# Tuning a nanobody against a Motilimonas dehydratase

The binder covered a patch made of a helix, the loop after it and a neighbouring strand, where nonpolar side chains lay among charged ones. The target was a 3-hydroxyacyl-ACP dehydratase from an unclassified Motilimonas, and the binder was a nanobody (VHH).

Target sequence: MTDYPELIHTKIINEHQAELSLTMPTSLRYFDGHFAASPILPGVAQIEFVMFYGRTVLLLDRTFAGMEVIKFQQLIKPDTQIQLDLKFDPSKSKLYFCYHSDQGLHASGRILLS

Starting nanobody: DVQLVESGGGVVQPGGSLRLSCVASGYSISLLATGWYRQAPGKEREKVAHITTDGETVYADSAKGRFTISRDESKNTVYLQMNSLRPEDTAAYYCRAVSVSSGVSYWGQGTLVTVSS

The two are predicted to dock like this:
């Protein structure tokens, strides 16, 4: 079992913005028990990964303080190749995110940081 | 446990150069996203530059064109080459590492840089 996606490629746009190419391996612990024959990535895991990559790719040193405008449009299944776009607004202390693939938008929103 | 030790700070005149070093132990820097932060008296700590595990470099606007972040995996060391130093670069400089496996953050003790004539 692994705790995080496989990071295939990172594209740094500027000090606040990155585009990440990810795969969601079948060994990802969030698929265990959710759901047996049809594993689906939970929304909470999607948010946790945004925070994780904000720390590891953008080196944000801020604490989760809330979230807003969260939309989940399409499921993320094991072995899906997913793009995660991150943009931090330092003046508002908000981390914007968008998960998307060849099949379109999967999820989007913004995380309030303090 | 990861430990970070900075060195290379000192007093330098305007226009001068310094090279900061940050030696990591307890973990390979190939598995750490690493960066340099600074805190001037009376100001909040700010990021100056960082380098991802893939080697992508990122700079704050105040550092672009004057500072270069790099690393040497064989020495488990991250560097900040600071050129064309100005009095406003005077600060305590801190090394930070973030584990790409756990997301846990580690900080060095800091090294003081003073730019004055």
């Amino acid at each position: 079992m692994t705790d995080y996606p496989e990071l295939i490629h990172t594209k740094i746009i500027n000090e606040h913005q990155a585009e990440l190419s990810l795969t969601m391996p079948t060994s990802l612990r969030y698929f265990d028990g959710h759901f047996a024959a049809s594993p689906i990535l939970p929304g909470v895991a999607q948010i946790e990964f945004v925070m994780f990559y904000g720390r590891t790719v953008l080196l944000l040193d801020r604490t989760f303080a809330g979230m807003e405008v969260i939309k989940f449009q399409q499921l993320i299944k094991p072995d899906t190749q997913i793009q995660l776009d991150l943009k931090f607004d330092p003046s508002k202390s908000k981390l914007y995110f968008c998960y998307h693939s060849d099949q379109g938008l999967h999820a989007s929103g913004r995380i309030l940081l303090s | 446990d990861v430990q970070l030790v900075e060195s290379g700070g000192g007093v330098v005149q305007p226009g001068g150069s310094l090279r900061l070093s940050c030696v990591a132990s307890g973990y390979s820097i190939s598995l750490l996203a690493t960066g340099w932060y600074r805190q001037a008296p009376g100001k909040e700590r700010e990021k100056v530059a960082h380098i991802t595990t893939d080697g992508e470099t990122v700079y704050a606007d105040s550092a672009k064109g004057r500072f270069t972040i790099s690393r040497d995996e064989s020495k488990n060391t991250v560097y900040l080459q600071m050129n064309s130093l100005r009095p406003e670069d005077t600060a305590a400089y801190y090394c930070r590492a973030v584990s790409v496996s756990s997301g846990v953050s580690y900080w060095g003790q800091g090294t003081l840089v003073t730019v004055s004539s």

Numbering runs sequentially along each chain and follows no antibody scheme. All structures and binding effects here, however believable, were computed and not measured.

At the start, the binder's CDR3 lay against target Arg55 and Thr56 in the helix, while CDR2 reached target Ile12 and Glu15. Binder Tyr37, Lys47, His50 and Arg96 hydrogen-bonded to the target backbone from Val57 to Leu60. Each step was compared with the parent, meaning the best design up to that point.

## Step 1: V100W and G103Q

In CDR3, Val100 rested on target Thr56, and the backbone of Gly103 hydrogen-bonded to target Arg55. Together the changes were expected to hurt badly, and were dropped. No reliable complex emerged. Two larger side chains may have crowded the helix.

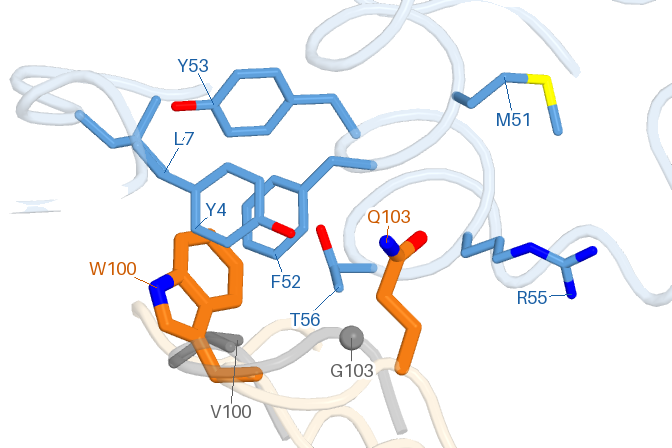
V100W and G103Q near target Phe52, Arg55 and Thr56, with old side chains gray, new ones orange and target residues blue. Throughout, dashed lines are the polar contacts of just the one model drawn; the description keeps to bonds found in a majority of the models.

## Step 2: S101N

Ser101 in CDR3 only grazed target Tyr4 and Phe52. The change was expected to make little difference, so the parent stayed. Asparagine grazed the same pair, suggesting that one small polar side chain served as well as another at this edge.

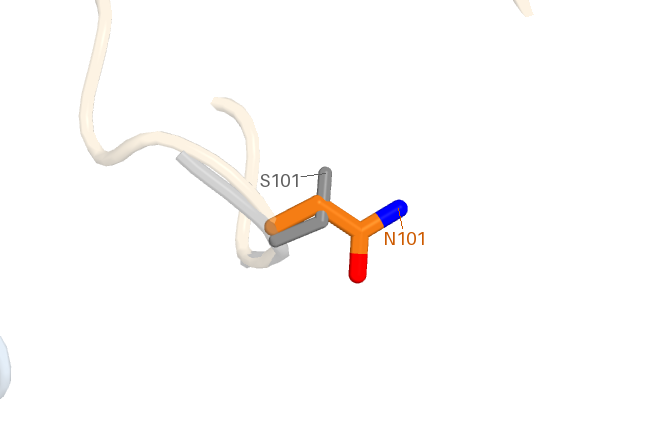
S101N, with no target residue close enough to be drawn.

## Step 3: T34V and G103R

Thr34 in CDR1 brushed target Leu59, while Gly103 had its backbone bond to target Arg55. The pair was expected neither to help nor to hurt, and was not kept.

Val34 remained peripheral. Arg103 formed a salt bridge with target Glu48 but also lay against the positively charged target Arg55, so attraction and repulsion may have cancelled.

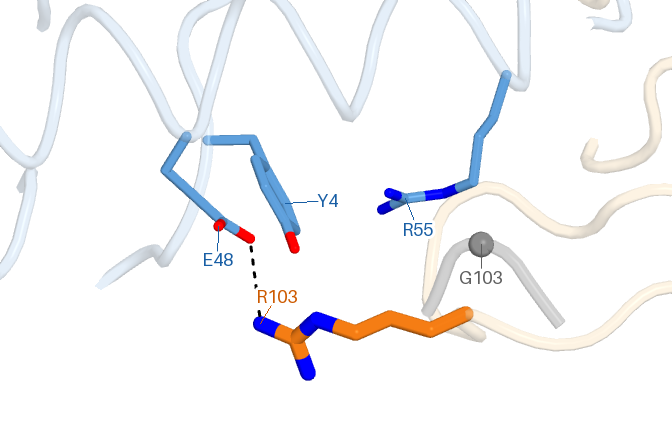
G103R near target Tyr4, Glu48 and Arg55, with the old binder laid onto the new pose.

## Step 4: T57I and G103Y

Thr57 in CDR2 had no lasting target contact, whereas Gly103 bonded to target Arg55. These changes were expected to hurt severely and were discarded. The binder found no dependable pose. An aromatic ring beside the helix was the likelier cause, though it was not tested alone.

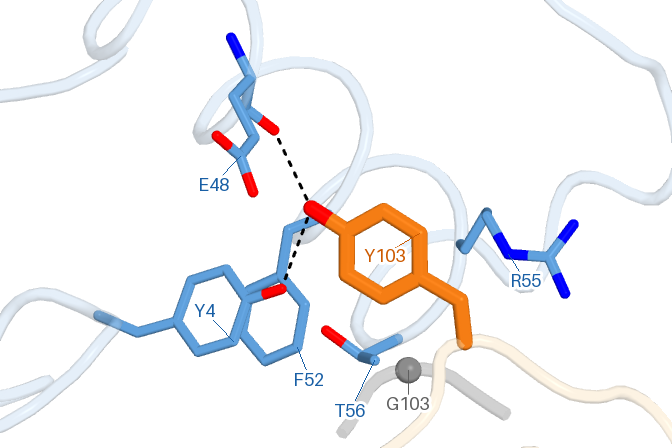
G103Y near target Glu48, Phe52, Arg55 and Thr56.

## Step 5: G35T

Gly35, at the end of CDR1, lightly touched target Leu59. Threonine was expected to hurt a great deal, so glycine stayed. No convincing complex formed. The absence of a side chain may have left room for the target's leucine, or suited the nanobody's own fold.

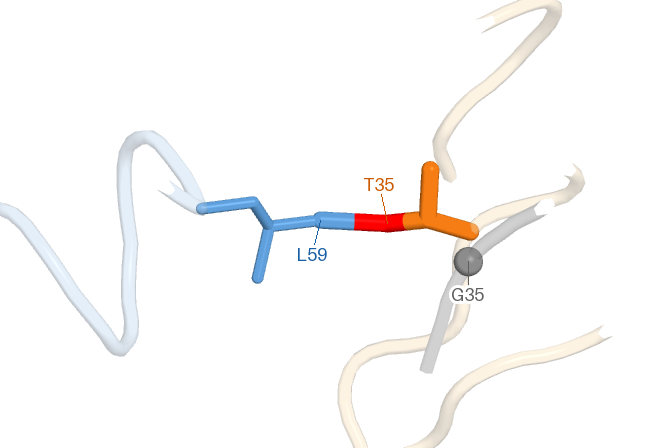
G35T beside target Leu59.

## Step 6: V58H and R96K

Val58 in CDR2 packed against target Ile12 and Glu15. Arg96 in CDR3 hydrogen-bonded to the backbone of target Leu59 and Leu60 and formed a salt bridge with target Asp61. Replacing both was expected to hurt heavily, and the parent stood.

The pose became uncertain. Lysine keeps the charge but lacks arginine's broad, flat set of hydrogen-bond donors, and histidine is bulkier than valine. Either could have been responsible.

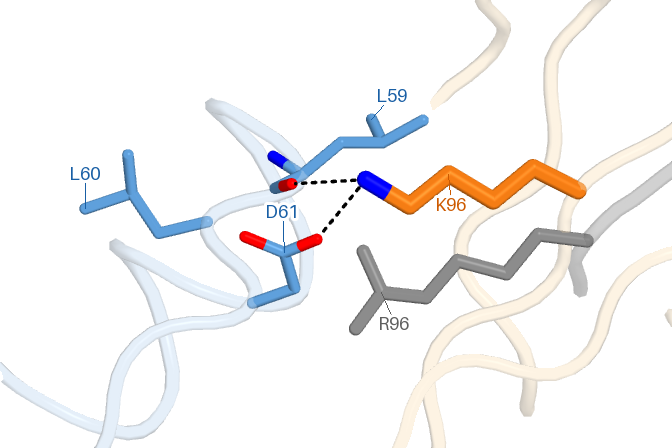
R96K near target Leu59, Leu60 and Asp61.

## Step 7: H50V and D54E

In CDR2, His50 hydrogen-bonded to the backbone of target Val57 and packed on target Leu58 and Leu59, while Asp54 skimmed target Thr10. The combination was expected to hurt and was rejected.

Val50 retained only the Leu59 contact, and Glu54 had no steady partner. Valine's side chain cannot hydrogen-bond, which plausibly mattered, although the two effects were not separated.

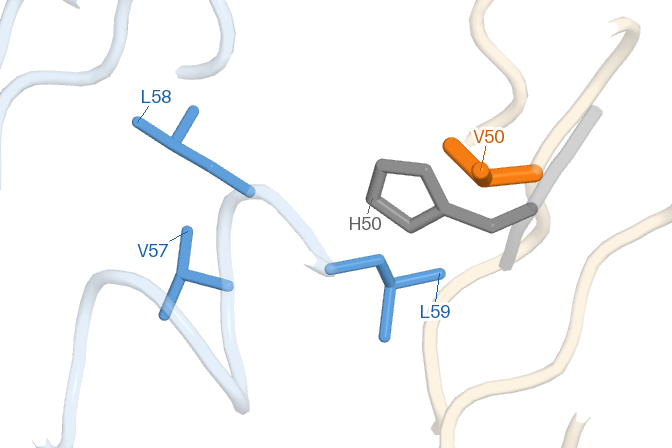
H50V near target Val57, Leu58 and Leu59.

## Step 8: V58A and V100A

Val58 lay on target Ile12 and Glu15, and Val100 on target Thr56. Trimming both was expected to help, and this design became the parent.

Ala58 kept the Glu15 contact, while Ala100 just brushed target Phe52 and Thr56. Binder Glu56 gained a hydrogen bond to the backbone of target Ile12, and binder Ala33 settled on target Leu59. An unfavorable approach between binder Asp61 and target Glu15 disappeared, as did the backbone bond from binder Gly103. Smaller side chains seemingly let the binder seat differently, but neither change could be credited alone.

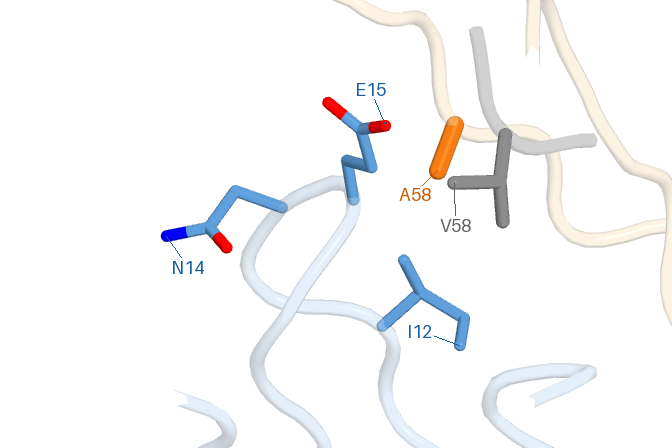
V58A near target Ile12, Asn14 and Glu15.

## Step 9: G103R

Gly103 now only skimmed target Phe52, Arg55 and Thr56. On this parent, arginine was expected to hurt, and glycine was retained.

Arg103 again paired with target Glu48 while pressing against target Arg55, and binder Glu56 lost its new bond to target Ile12. The parent in step 3 had no such bond to lose, which might explain the different outcome.

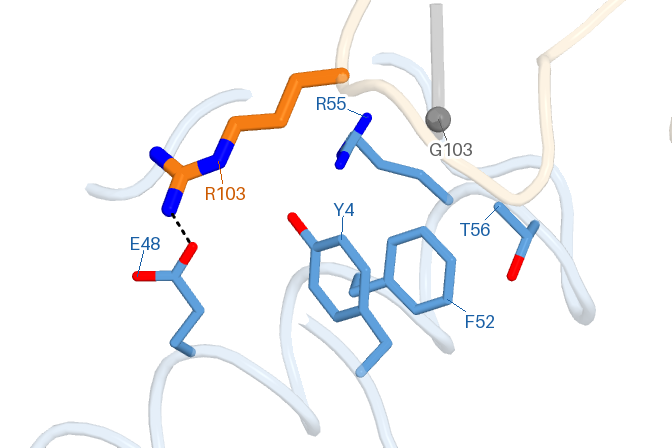
G103R near target Glu48, Phe52 and Arg55.

## Step 10: T34I and S101G

Thr34 made slight contact with target Leu59, as Ser101 did with target Tyr4 and Phe52. The pair was expected to hurt considerably and was set aside. No trustworthy pose remained. Such light contacts did not explain that, though glycine might have loosened CDR3.

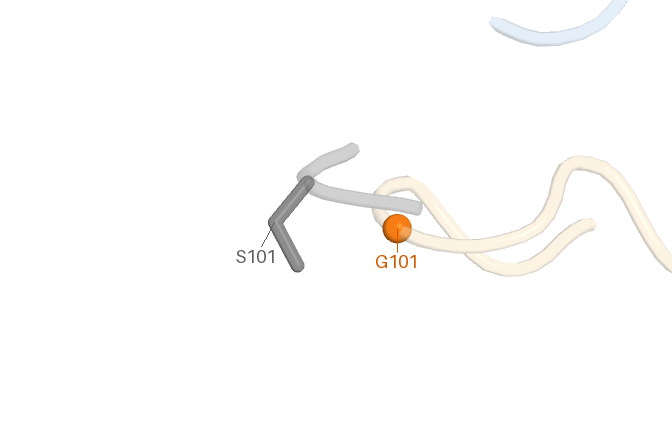
S101G, with no target residue near enough to show.

## Step 11: T52I

Thr52 in CDR2 packed against target Ile12. Isoleucine was expected to help, and it was carried forward.

Ile52 kept that contact and also reached target Thr10 and Val57, spanning strand and helix. Both residues are beta-branched, but isoleucine is longer and has no hydroxyl, so it probably filled this mostly nonpolar hollow better.

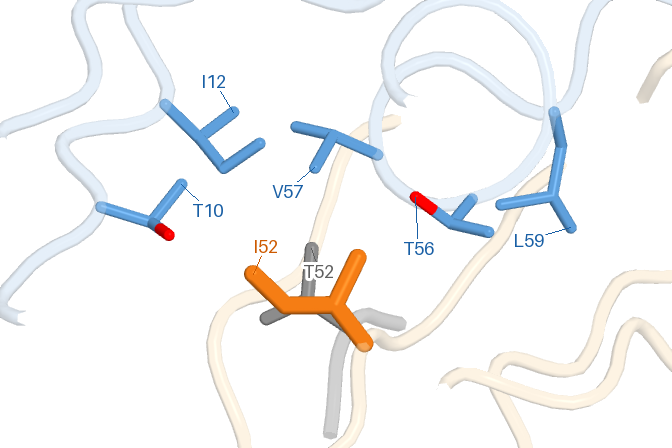
T52I among target Thr10, Ile12 and Val57.

## Step 12: T34F and Y59G

Thr34 grazed target Leu59, and Tyr59 in CDR2 grazed target Glu15. The changes were expected to leave binding about the same, and were not adopted.

Both replacements stayed marginal, while binder His50 picked up target Glu15. Tolerance of such large size changes suggested that neither side chain pointed into the interface.

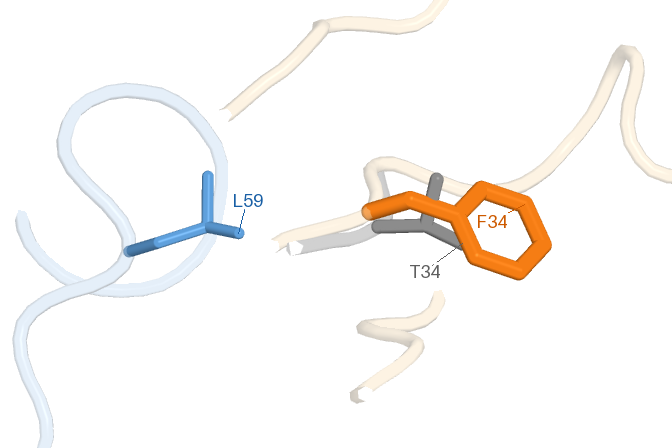
T34F near target Leu59.

## Step 13: A100W

Ala100 sat lightly against target Phe52 and Thr56. Tryptophan was expected to hurt greatly, so alanine remained.

Trp100 packed on target Leu7, Thr56 and Val57, and the added contact did not account for the loss. The ring was probably too bulky to fit comfortably beside the helix, consistent with step 1.

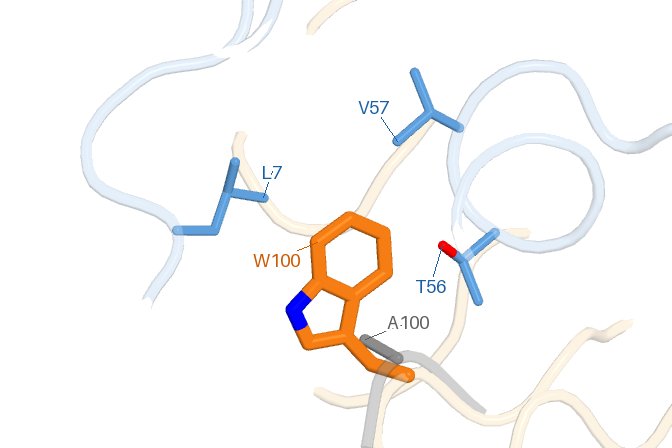
A100W against target Leu7, Thr56 and Val57.

## Step 14: I29V and S99I

Ile29 in CDR1 had no steady target contact, and Ser99 in CDR3 brushed target Thr56. Together these changes were expected to help, giving a new parent.

Val29 still made no lasting contact, and Ile99 only brushed Thr56, so the contacts left the gain unexplained. One or both changes may have steadied the loops.

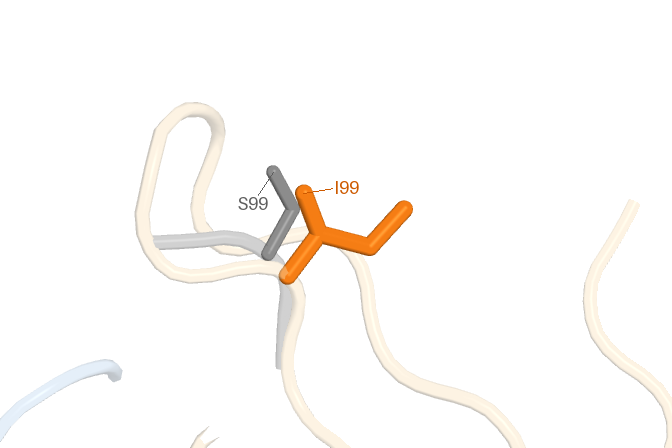
S99I, with no target residue within drawing distance.

## Step 15: A58G and S101D

Ala58 packed on target Glu15, and Ser101 skimmed target Tyr4 and Phe52. This pair was expected to hurt sharply and was discarded.

Gly58 lost contact, while the backbone of Asp101 bonded to target Arg62. Binder His50 and Glu56 lost their hydrogen bonds to target Val57 and Ile12. The binder had apparently shifted, whether through the missing methyl group, the new charge or both.

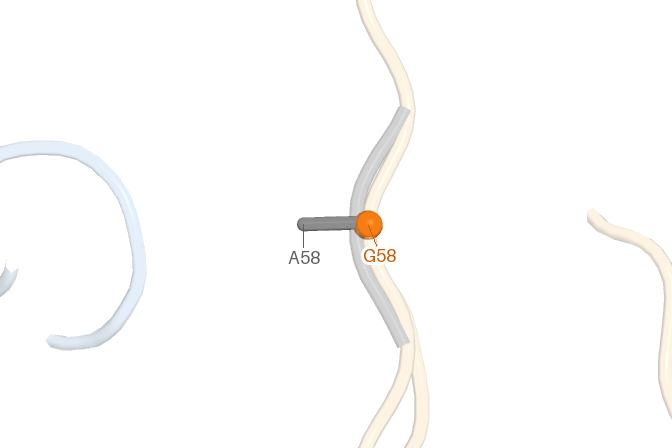
A58G, with the old binder laid onto the new pose and no target residue close enough to be drawn.

## Step 16: T34S and G103A

Thr34 lightly touched target Leu59, and Gly103 was just within reach of target Phe52, Arg55 and Thr56. No real change in binding was expected, and the parent stayed.

Ser34 remained peripheral, and Ala103 packed on target Phe52 and Arg55. There seemed to be room for a methyl group, with little reward for adding it.

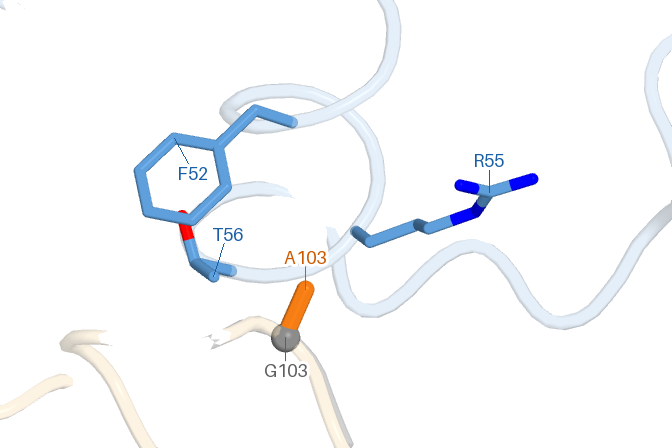
G103A near target Phe52, Arg55 and Thr56.

## Step 17: D54E and G103Q

Asp54 grazed target Thr10, while Gly103 grazed the target helix. Lengthening both was expected to hurt, and neither change was kept.

Glu54 stayed marginal, and Gln103 hydrogen-bonded to target Tyr4 and Arg55. However, binder Arg96 lost its salt bridge with target Asp61, and binder Val98 came off target Thr56 and Leu59. New bonds at the rim may have cost more valuable central ones.

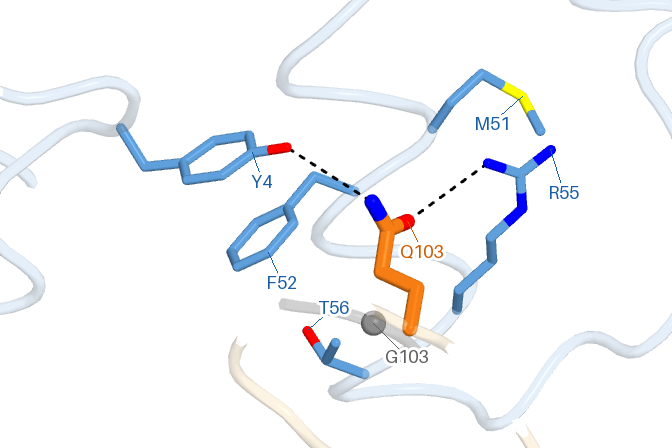
G103Q near target Tyr4, Phe52 and Arg55.

## Step 18: A100V and G103Y

Ala100 and Gly103 both brushed target Phe52 and Thr56, with Gly103 also near target Arg55. Enlarging them was expected to hurt badly, so the parent was retained.

Both new residues packed on the helix, but binder Val98 lost its packing and binder Glu56 its bond to target Ile12. The extra bulk probably pushed the binder out of position.

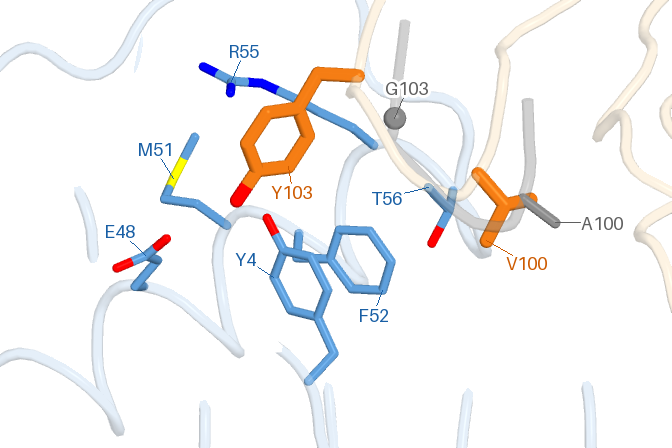
G103Y and A100V near target Phe52, Arg55 and Thr56.

## Step 19: I52F

Ile52 nestled among target Thr10, Ile12 and Val57. Phenylalanine was expected to hurt severely, and isoleucine stayed. No credible complex was obtained. A hollow that accepted threonine and favored isoleucine was presumably too tight for a rigid ring.

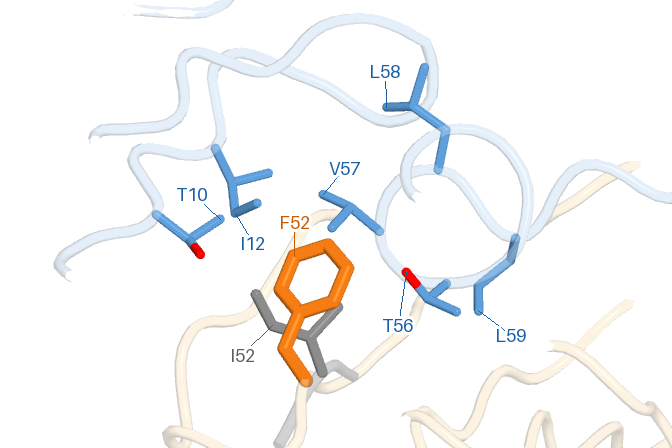
I52F near target Thr10, Ile12 and Val57.

## The resulting design

The best design came from step 14 and carried I29V, T52I, V58A, S99I and V100A. It had a confidently modelled interface and was predicted to bind far better than the starting nanobody.

Final nanobody: DVQLVESGGGVVQPGGSLRLSCVASGYSVSLLATGWYRQAPGKEREKVAHIITDGETAYADSAKGRFTISRDESKNTVYLQMNSLRPEDTAAYYCRAVIASSGVSYWGQGTLVTVSS

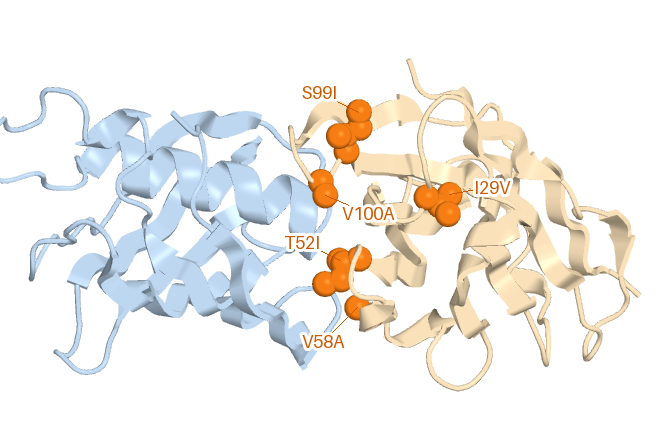
The whole final complex, with the target pale blue, the binder pale orange and side chains that differ from the start as orange spheres.

## What this target wants

The predictions favored polar side chains able to reach the target's exposed backbone. Binder His50 bonded to target Val57, binder Lys47 to target Leu58, binder Tyr37 and Arg96 to target Leu59, and binder Glu56 to target Ile12. Arg96 also supplied a positive charge for target Asp61.

Around those bonds, they favored modest nonpolar packing: isoleucine at binder position 52 between strand and helix, with binder Ala33 and Val98 against target Leu59. Small residues suited the tight spots, namely glycine at binder position 35, alanine at 58 and 100, and glycine or alanine at 103. Binder Val29 and Ile99 were favored as a pair, for unclear reasons.

The predictions argued against aromatic rings at binder positions 52 and 100, against threonine at 35 and, less cleanly, against long or bulky side chains at 103. New contacts along the helix were generally a poor trade when they displaced the central hydrogen bonds and packing.